The target is an archaeal putative 2'-deoxynucleoside 5'-phosphate N-hydrolase 1.

Target sequence: MNIYFAASIRGGGIDPETCRILVSHLKGYGTVFTEHICREAGGTDDRDPDEEIYERDIRWLRASDVVVAEVSVPSLGVGYEIGKAEEWGIRVLCLYRKGSRNRLSAMIGGNRGIAVKEYVEVDEALAFIDEFLIGPK

Starting nanobody, numbered sequentially along the chain: QVQLQESGGGLVQAGGSLRLSCAASGSIDSIDLMGWYRQAPGKQRELVAVIYEDKTFSADSVKGRFTISRDNAKNTVYLQMDSLRPEDTAVYYCNAVRLKESPRFYWGQGTQVTVSS

In silico complex, binder last:
């Protein structure tokens, strides 16, 4: 199966260890197009022009069977990707860490067309991934 | 509380077969998912197979060789491992997940599987 993992990476984004654990777990289920995003700690990767980044990511998103998004830190890019996935009929799981500094956007938390799961420990997020990918829709 | 008891590990030659068992006890009626993970020395723990009700998934590295199954009467999950390879050598962990109310992860102690060439 083809998986698009979306998360906020820069400027106080997702914890790198959490990112790595989630992506490693998703790779057990198939190809993760965006697996490289957890390694961009130095900010030297992916210096391509904005248009090239957009076209690449949209091609990956369209080719995905599912989207898994970590939404604890607000990101316009992640929100855009979720919106496109939903419009294209791609199933979306959003993972939100309870107690995050930022309140979950109402556009995500109020959207009954997508799955939104709160977690405290990363193992809970892994369980929600398992349920989403193998359990009932 | 859920307790998981693994059995069936051991030493086997390449091309051989093993069957791992994981017996669950305690508050088991709340368990939604069961699965098998493995960890080879110096590597991260990786998913092997998961069962949810009658639906199953196996990782690409073991697909067609390993089969997960469940006996609800015995509250036991099995991993049938066929056509074993040296790279399957690892500690295999049974896992159970409750998703209702508050998610909880339960792990077995692990059982060693060693595949010799």
């Amino acid at each position: 199966m083809n998986i698009y993992f979306a998360a906020s990476i820069r400027g106080g984004g997702i914890d790198p260890e959490t990112c790595r654990i989630l992506v490693s777990h998703l790779k057990g289920y198939g190809t993760v197009f965006t697996e490289h995003i957890c390694r961009e700690a130095g900010g030297t990767d992916d210096r391509d022009p904005d248009e090239e980044i957009y076209e690449r990511d949209i091609r990956w998103l369209r080719a995905s069977d599912v989207v898994v998004a970590e939404v604890s830190v607000p990101s316009l890019g992640v929100g855009y990707e979720i919106g496109k996935a939903e419009e294209w009929g791609i199933r979306v799981l959003c993972l939100y860490r309870k107690g995050s500094r930022n309140r979950l956007s109402a556009m995500i938390g109020g959207n009954r067309g997508i799955a939104v799961k709160e977690y405290v420990e990363v193992d809970e997020a892994l369980a929600f991934i398992d349920e989403f990918l193998i359990g009932p829709k | 509380q859920v307790q998981l008891q693994e059995s069936g590990g051991g030493l086997v030659q390449a091309g051989g077969s093993l069957r791992l068992s994981c017996a669950a006890s305690g508050s088991i009626d709340s368990i939604d998912l069961m699965g098998w993970y493995r960890q080879a020395p110096g590597k991260q723990r990786e998913l092997v197979a998961v069962i949810y009700e009658d639906k199953t998934f196996s990782a690409d590295s073991v697909k067609g060789r390993f089969t997960i199954s469940r006996d609800n009467a015995k509250n036991t999950v099995y991993l049938q491992m066929d056509s074993l390879r040296p790279e399957d050598t690892a500690v295999y962990y049974c896992n159970a997940v409750r998703l209702k109310e508050s998610p909880r992860f339960y792990w077995g102690q692990g059982t060693q599987v060693t595949v010799s060439s």

Every structure and binding outcome here is computed rather than measured.

## Candidate 1: Tyr52, Thr56, Val97

Imagine the starting nanobody, our first parent, with histidine in place of Tyr52, aspartate in place of Thr56 and serine in place of Val97. How would its affinity compare?

Prediction: Far lower. The parent's Tyr52 rests against target Gly135 and Pro136, and its Val97 against target Ala127, while Thr56 makes no lasting contact. Shrinking the packing side chains may hurt, but the candidate cannot be placed reliably and no mutation can be singled out.

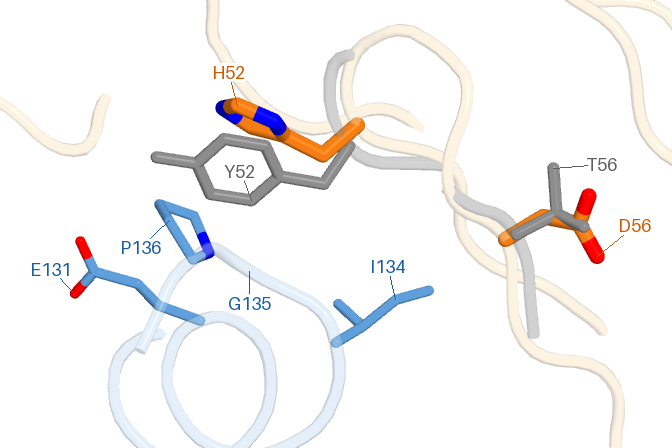
His52 and Asp56 are laid onto the parent's pose near target Glu131, Gly135 and Pro136, with old side chains gray, new ones orange and the target blue. These views use one predicted model apiece and draw its polar contacts as dashes; only those that persist from model to model count as bonds in the text.

## Candidate 2: Leu33

Does binding get better or worse with arginine in place of Leu33?

Prediction: Worse, most likely. This CDR1 leucine lies against target Asp130. A positive charge looks like a natural partner, yet no dependable binding geometry emerges. A nearby acid does not guarantee a salt bridge.

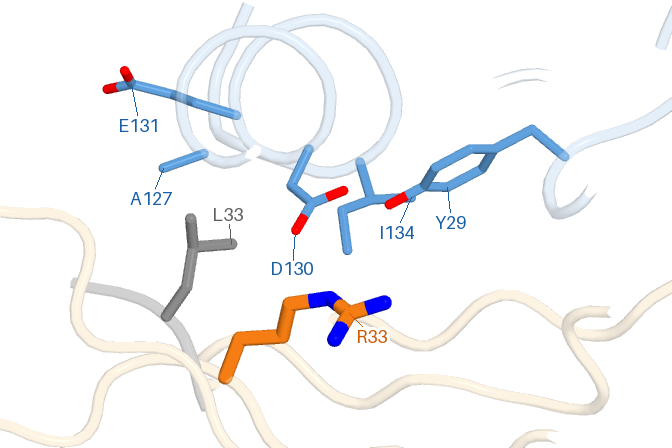
Arginine replaces Leu33 near target Asp130 and Glu131.

## Candidate 3: Lys55, Phe57, Phe105

How would tyrosines in place of Lys55 and Phe57, with valine in place of Phe105, change engagement?

Prediction: It stays about the same. In CDR2, Tyr55 trades target Ile134 for Gly135 and Pro136. Tyr57 keeps the old ring's packing and adds hydrogen bonds to the backbone of target Gly28 and Tyr29. In CDR3, Val105 retains target Asp123 but loses Ala127. Gains and losses may cancel, and the parent stays.

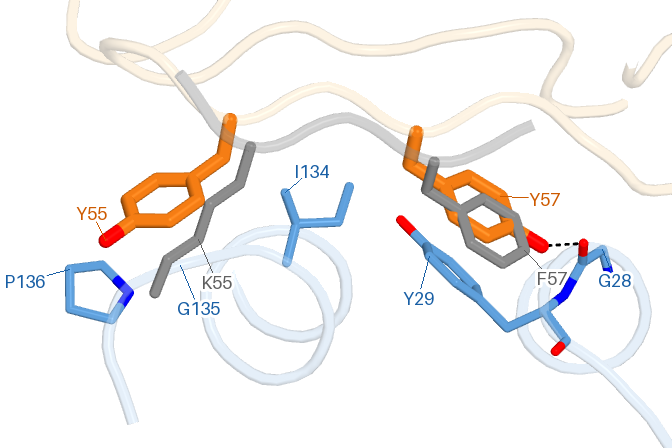
Tyrosines replace Lys55 and Phe57 near target Gly28, Tyr29 and Ile134.

## Candidate 4: Leu33

Does methionine in place of Leu33 sacrifice binding strength?

Prediction: Yes, strength drops. Methionine is also hydrophobic, but its flexible, unbranched chain may fit less snugly against target Asp130. That is an inference, since the modelled complex is too uncertain to read.

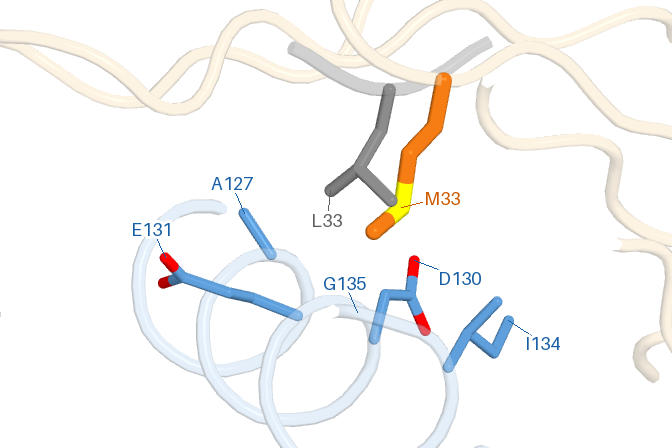
Methionine replaces Leu33 near target Asp130 and Ile134.

## Candidate 5: Leu33, Leu99, Pro103

How is binding affected by tyrosine in place of Leu33, phenylalanine in place of Leu99 and lysine in place of Pro103?

Prediction: Negatively. Beyond position 33, this alters a CDR3 patch where Leu99 covers target Ala127, Phe128 and Glu131, and Pro103 meets target Glu124 and Phe128. With no trustworthy new contacts, this candidate cannot tell us which mutation matters.

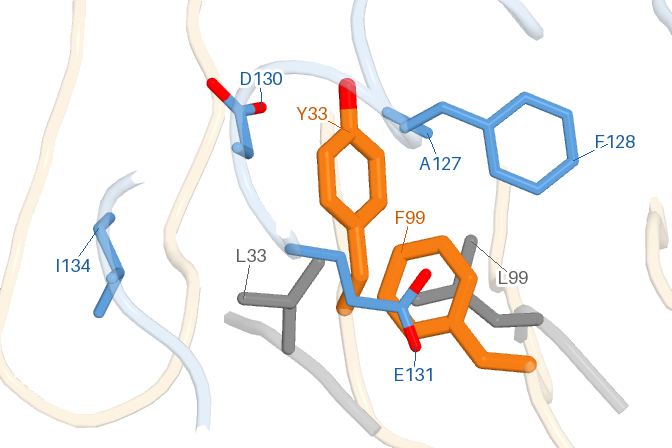
Tyrosine replaces Leu33 and phenylalanine replaces Leu99 near target Phe128, Asp130 and Glu131.

## Candidate 6: Leu33

Does tyrosine in place of Leu33, on its own, enhance binding?

Prediction: No, it reduces binding. Where leucine sat against target Asp130, a rigid ring with a polar tip may be hard to accommodate, though the candidate's placement is unresolved.

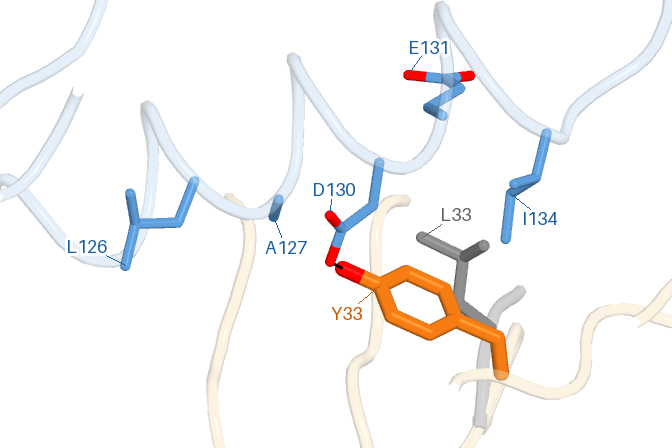
Tyrosine replaces Leu33 near target Ala127, Asp130 and Ile134.

## Candidate 7: Pro103

Picture the parent with just alanine in place of Pro103. How would its affinity compare?

Prediction: Lower than the parent's. Proline touches target Glu124 and Phe128, and alanine offers less nonpolar surface to cover them. Lost packing is a plausible cause, although there is no reliable structure to confirm it.

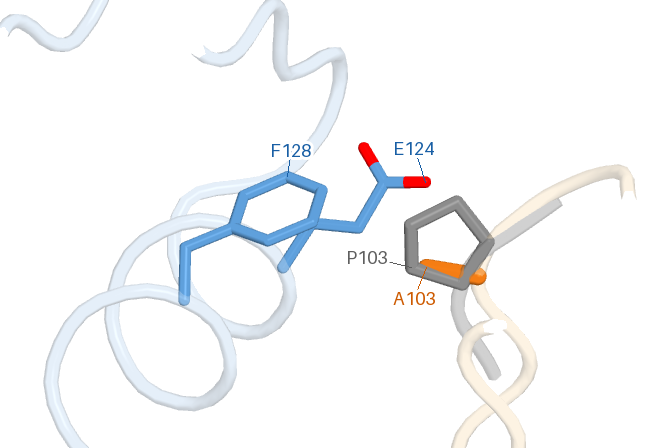
Alanine replaces Pro103 beside target Glu124 and Phe128.

## Candidate 8: Leu99, Ser102, Phe105

Is binding better or worse with phenylalanine in place of Leu99, arginine in place of Ser102 and valine in place of Phe105?

Prediction: Better, most likely. Ser102 had no stable partner, whereas Arg102 reaches target Val120 and forms a salt bridge with Glu124. Framework Trp107 also gains a hydrogen bond to target Asp123. Phe99 keeps target Ala127 and Glu131 but lets go of Phe128, and Val105 holds only target Asp123.

The new polar contacts plausibly suit this acidic stretch of helix, but the credit belongs to the mutations as a group. This becomes the parent.

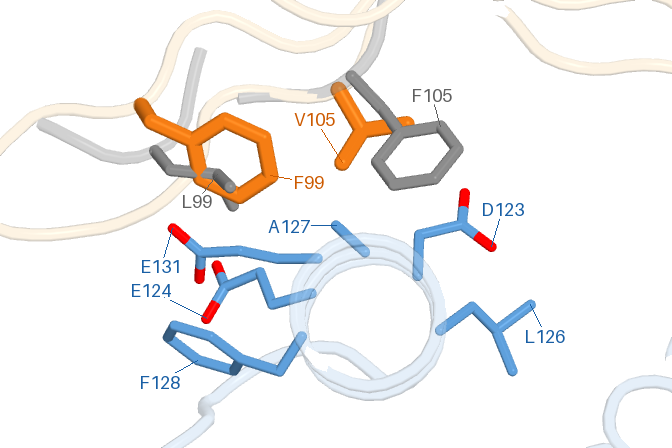
Phenylalanine replaces Leu99 and valine replaces Phe105 along target Asp123, Ala127 and Glu131.

## Candidate 9: Leu33

How would phenylalanine in place of Leu33 change engagement?

Prediction: It leaves engagement roughly unchanged. The ring keeps target Asp130 and extends to Glu131 and Ile134, so extra contacts need not mean a better design. Tyrosine's hydroxyl may have been its problem, though that was tried on a different parent. Leu33 stays.

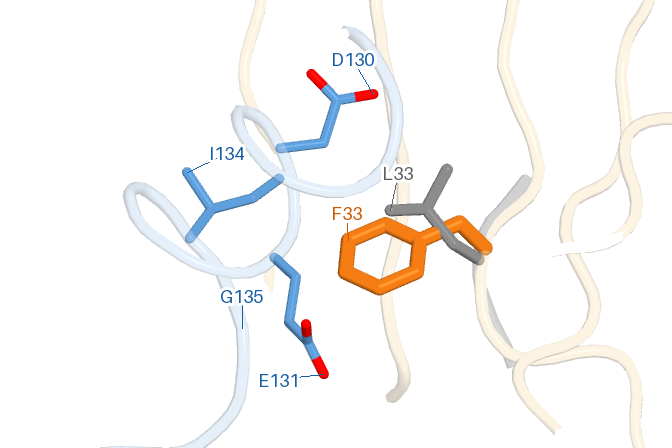
Phenylalanine replaces Leu33 near target Asp130, Glu131 and Ile134.

## Candidate 10: Pro103

Does arginine in place of Pro103 sacrifice binding strength?

Prediction: Yes, a great deal. Of proline's target neighbours, Glu124 could attract arginine, but Phe128 may prefer a compact hydrophobic partner to a long, charged one. No convincing bound arrangement emerges.

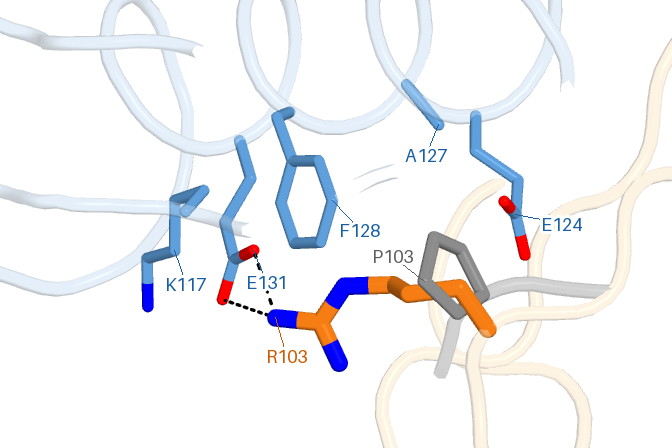
Arginine replaces Pro103 near target Glu124 and Phe128.

## Candidate 11: Tyr52, Phe57, Val105

How is binding affected by proline in place of Tyr52, tyrosine in place of Phe57 and arginine in place of Val105?

Prediction: Very negatively. Proline removes the ring lying against target Glu131, Gly135 and Pro136 and could distort CDR2. Arginine could crowd valine's spot by target Asp123. Tyr57, facing target Gly28, Tyr29 and Ile134, was tolerated within candidate 3, so it is a weaker suspect. The new geometry is too uncertain to decide.

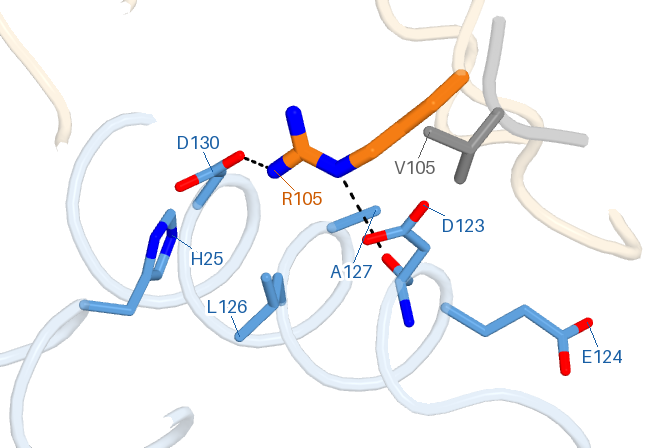
Arginine replaces Val105 near target Asp123, Glu124 and Ala127.

## Candidate 12: Val50

Does tryptophan in place of Val50 enhance binding?

Prediction: No, it reduces binding. This CDR2 valine touches target Ile134, and tryptophan adds target Tyr29. However, binder Phe57 loses both of those residues, and Phe99 shifts from target Ala127 to Asp130. The bulky ring seems to displace a useful neighbour, and new contacts from binder Leu33 and Leu47 do not compensate.

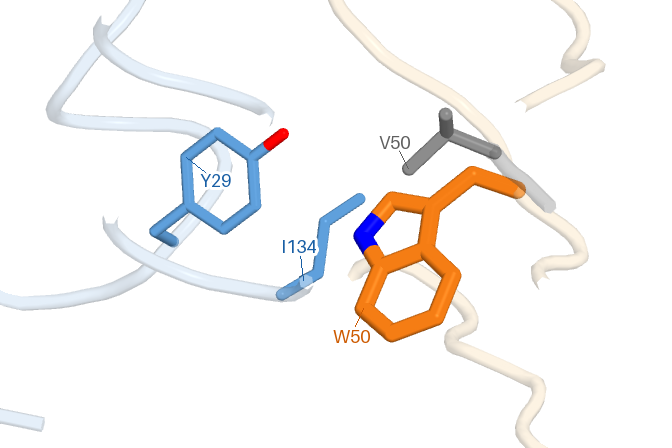
Tryptophan replaces Val50 beside target Tyr29 and Ile134.

## Candidate 13: Phe99, Arg102, Pro103

Imagine arginine in place of Phe99, tryptophan in place of Arg102 and valine in place of Pro103. How would affinity compare?

Prediction: Far lower than the parent's. These mutations put a charge where a ring met target Ala127 and Glu131, remove the salt bridge to Glu124, and change the residue facing Phe128. The candidate has no credible placement, and the effects cannot be separated here.

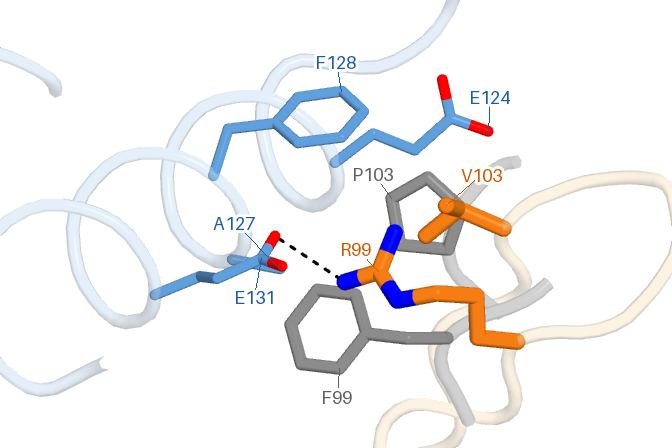
Arginine replaces Phe99 and valine replaces Pro103 near target Glu124, Phe128 and Glu131.

## Candidate 14: Lys55

Does binding get worse or better with arginine in place of Lys55?

Prediction: Better, most likely. Arginine preserves lysine's charge and its packing against target Ile134, and adds a hydrogen bond to the target's Gly135 backbone. Its longer reach and extra hydrogen-bond donors may explain the gain, even as binder Trp107 loses its bond to target Asp123. Arg55 is carried forward.

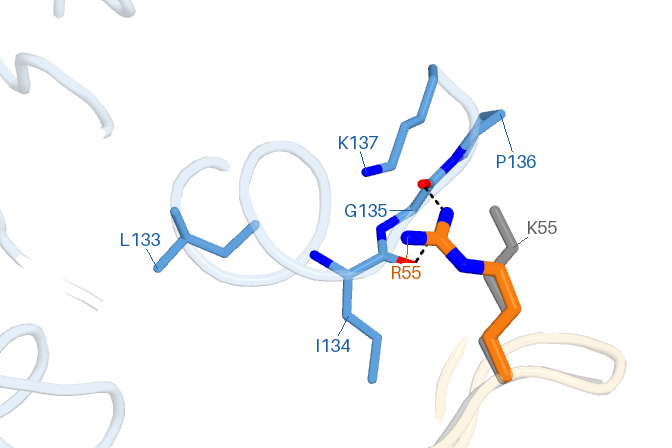
Arginine replaces Lys55 near target Ile134, Gly135 and Pro136.

## Candidate 15: Pro103

How would valine in place of Pro103, by itself, change engagement?

Prediction: It strengthens engagement. Valine keeps target Glu124 and Phe128, dropping the Ala127 contact that proline makes in this parent. Binder Val105 now reaches target Glu124 and Trp107 regains its bond to Asp123, while framework Gln44 loses one to target Ser24.

Larger than alanine and far more compact than arginine, nonpolar valine may let CDR3 settle more closely. This also suggests that candidate 13 suffered from its other mutations. Val103 is kept.

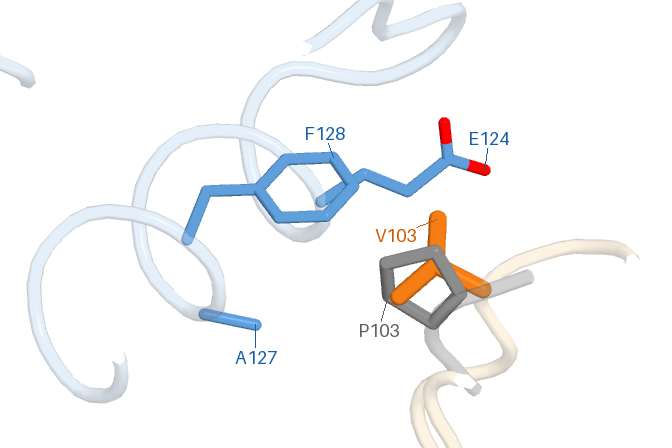
Valine replaces Pro103 near target Glu124, Ala127 and Phe128.

## What this target wants

Candidate 15 is the best design, predicted to bind far better than the start, with moderate confidence in its interface. It carries Arg55, Phe99, Arg102, Val103 and Val105.

Final sequence: QVQLQESGGGLVQAGGSLRLSCAASGSIDSIDLMGWYRQAPGKQRELVAVIYEDRTFSADSVKGRFTISRDNAKNTVYLQMDSLRPEDTAVYYCNAVRFKERVRVYWGQGTQVTVSS

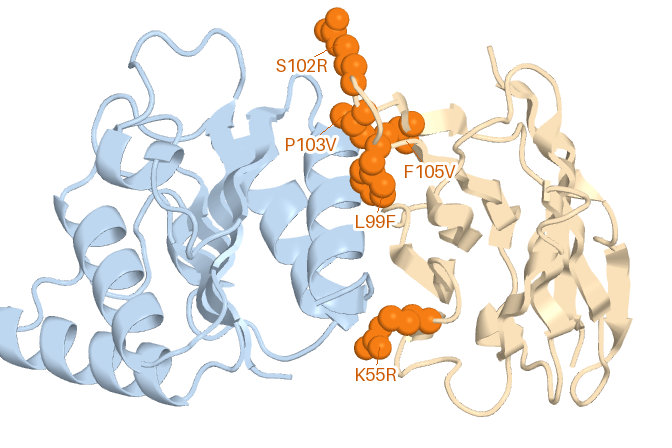
The final complex shows the target in pale blue, the binder in pale orange and the mutated side chains as orange spheres.

The predictions favor hydrophobic CDR3 side chains along the target helix from Asp123 to Glu131: Val97, Phe99, Val105 and a compact, branched Val103. Arg102 arrived in a beneficial group, but its salt bridge is absent from the final model, so its role is uncertain.

Around target Tyr29 and Ile134 to Pro136, they favor aliphatic Leu47 and Val50, aromatic rings at 52 and 57, and arginine at 55, which bonds to the backbone of target Ile134 in the final model. The framework supplies polar anchors, with Tyr37 bonding to target Asp130, and Arg45 and Trp107 to Asp123. Binder position 33 does best with leucine or phenylalanine.

The predictions argue against arginine, methionine or tyrosine at 33, tryptophan at 50, and alanine or arginine at 103. Although this surface is acidic, swapping a hydrophobic packing residue for a positive one scored worse in every candidate that tried it.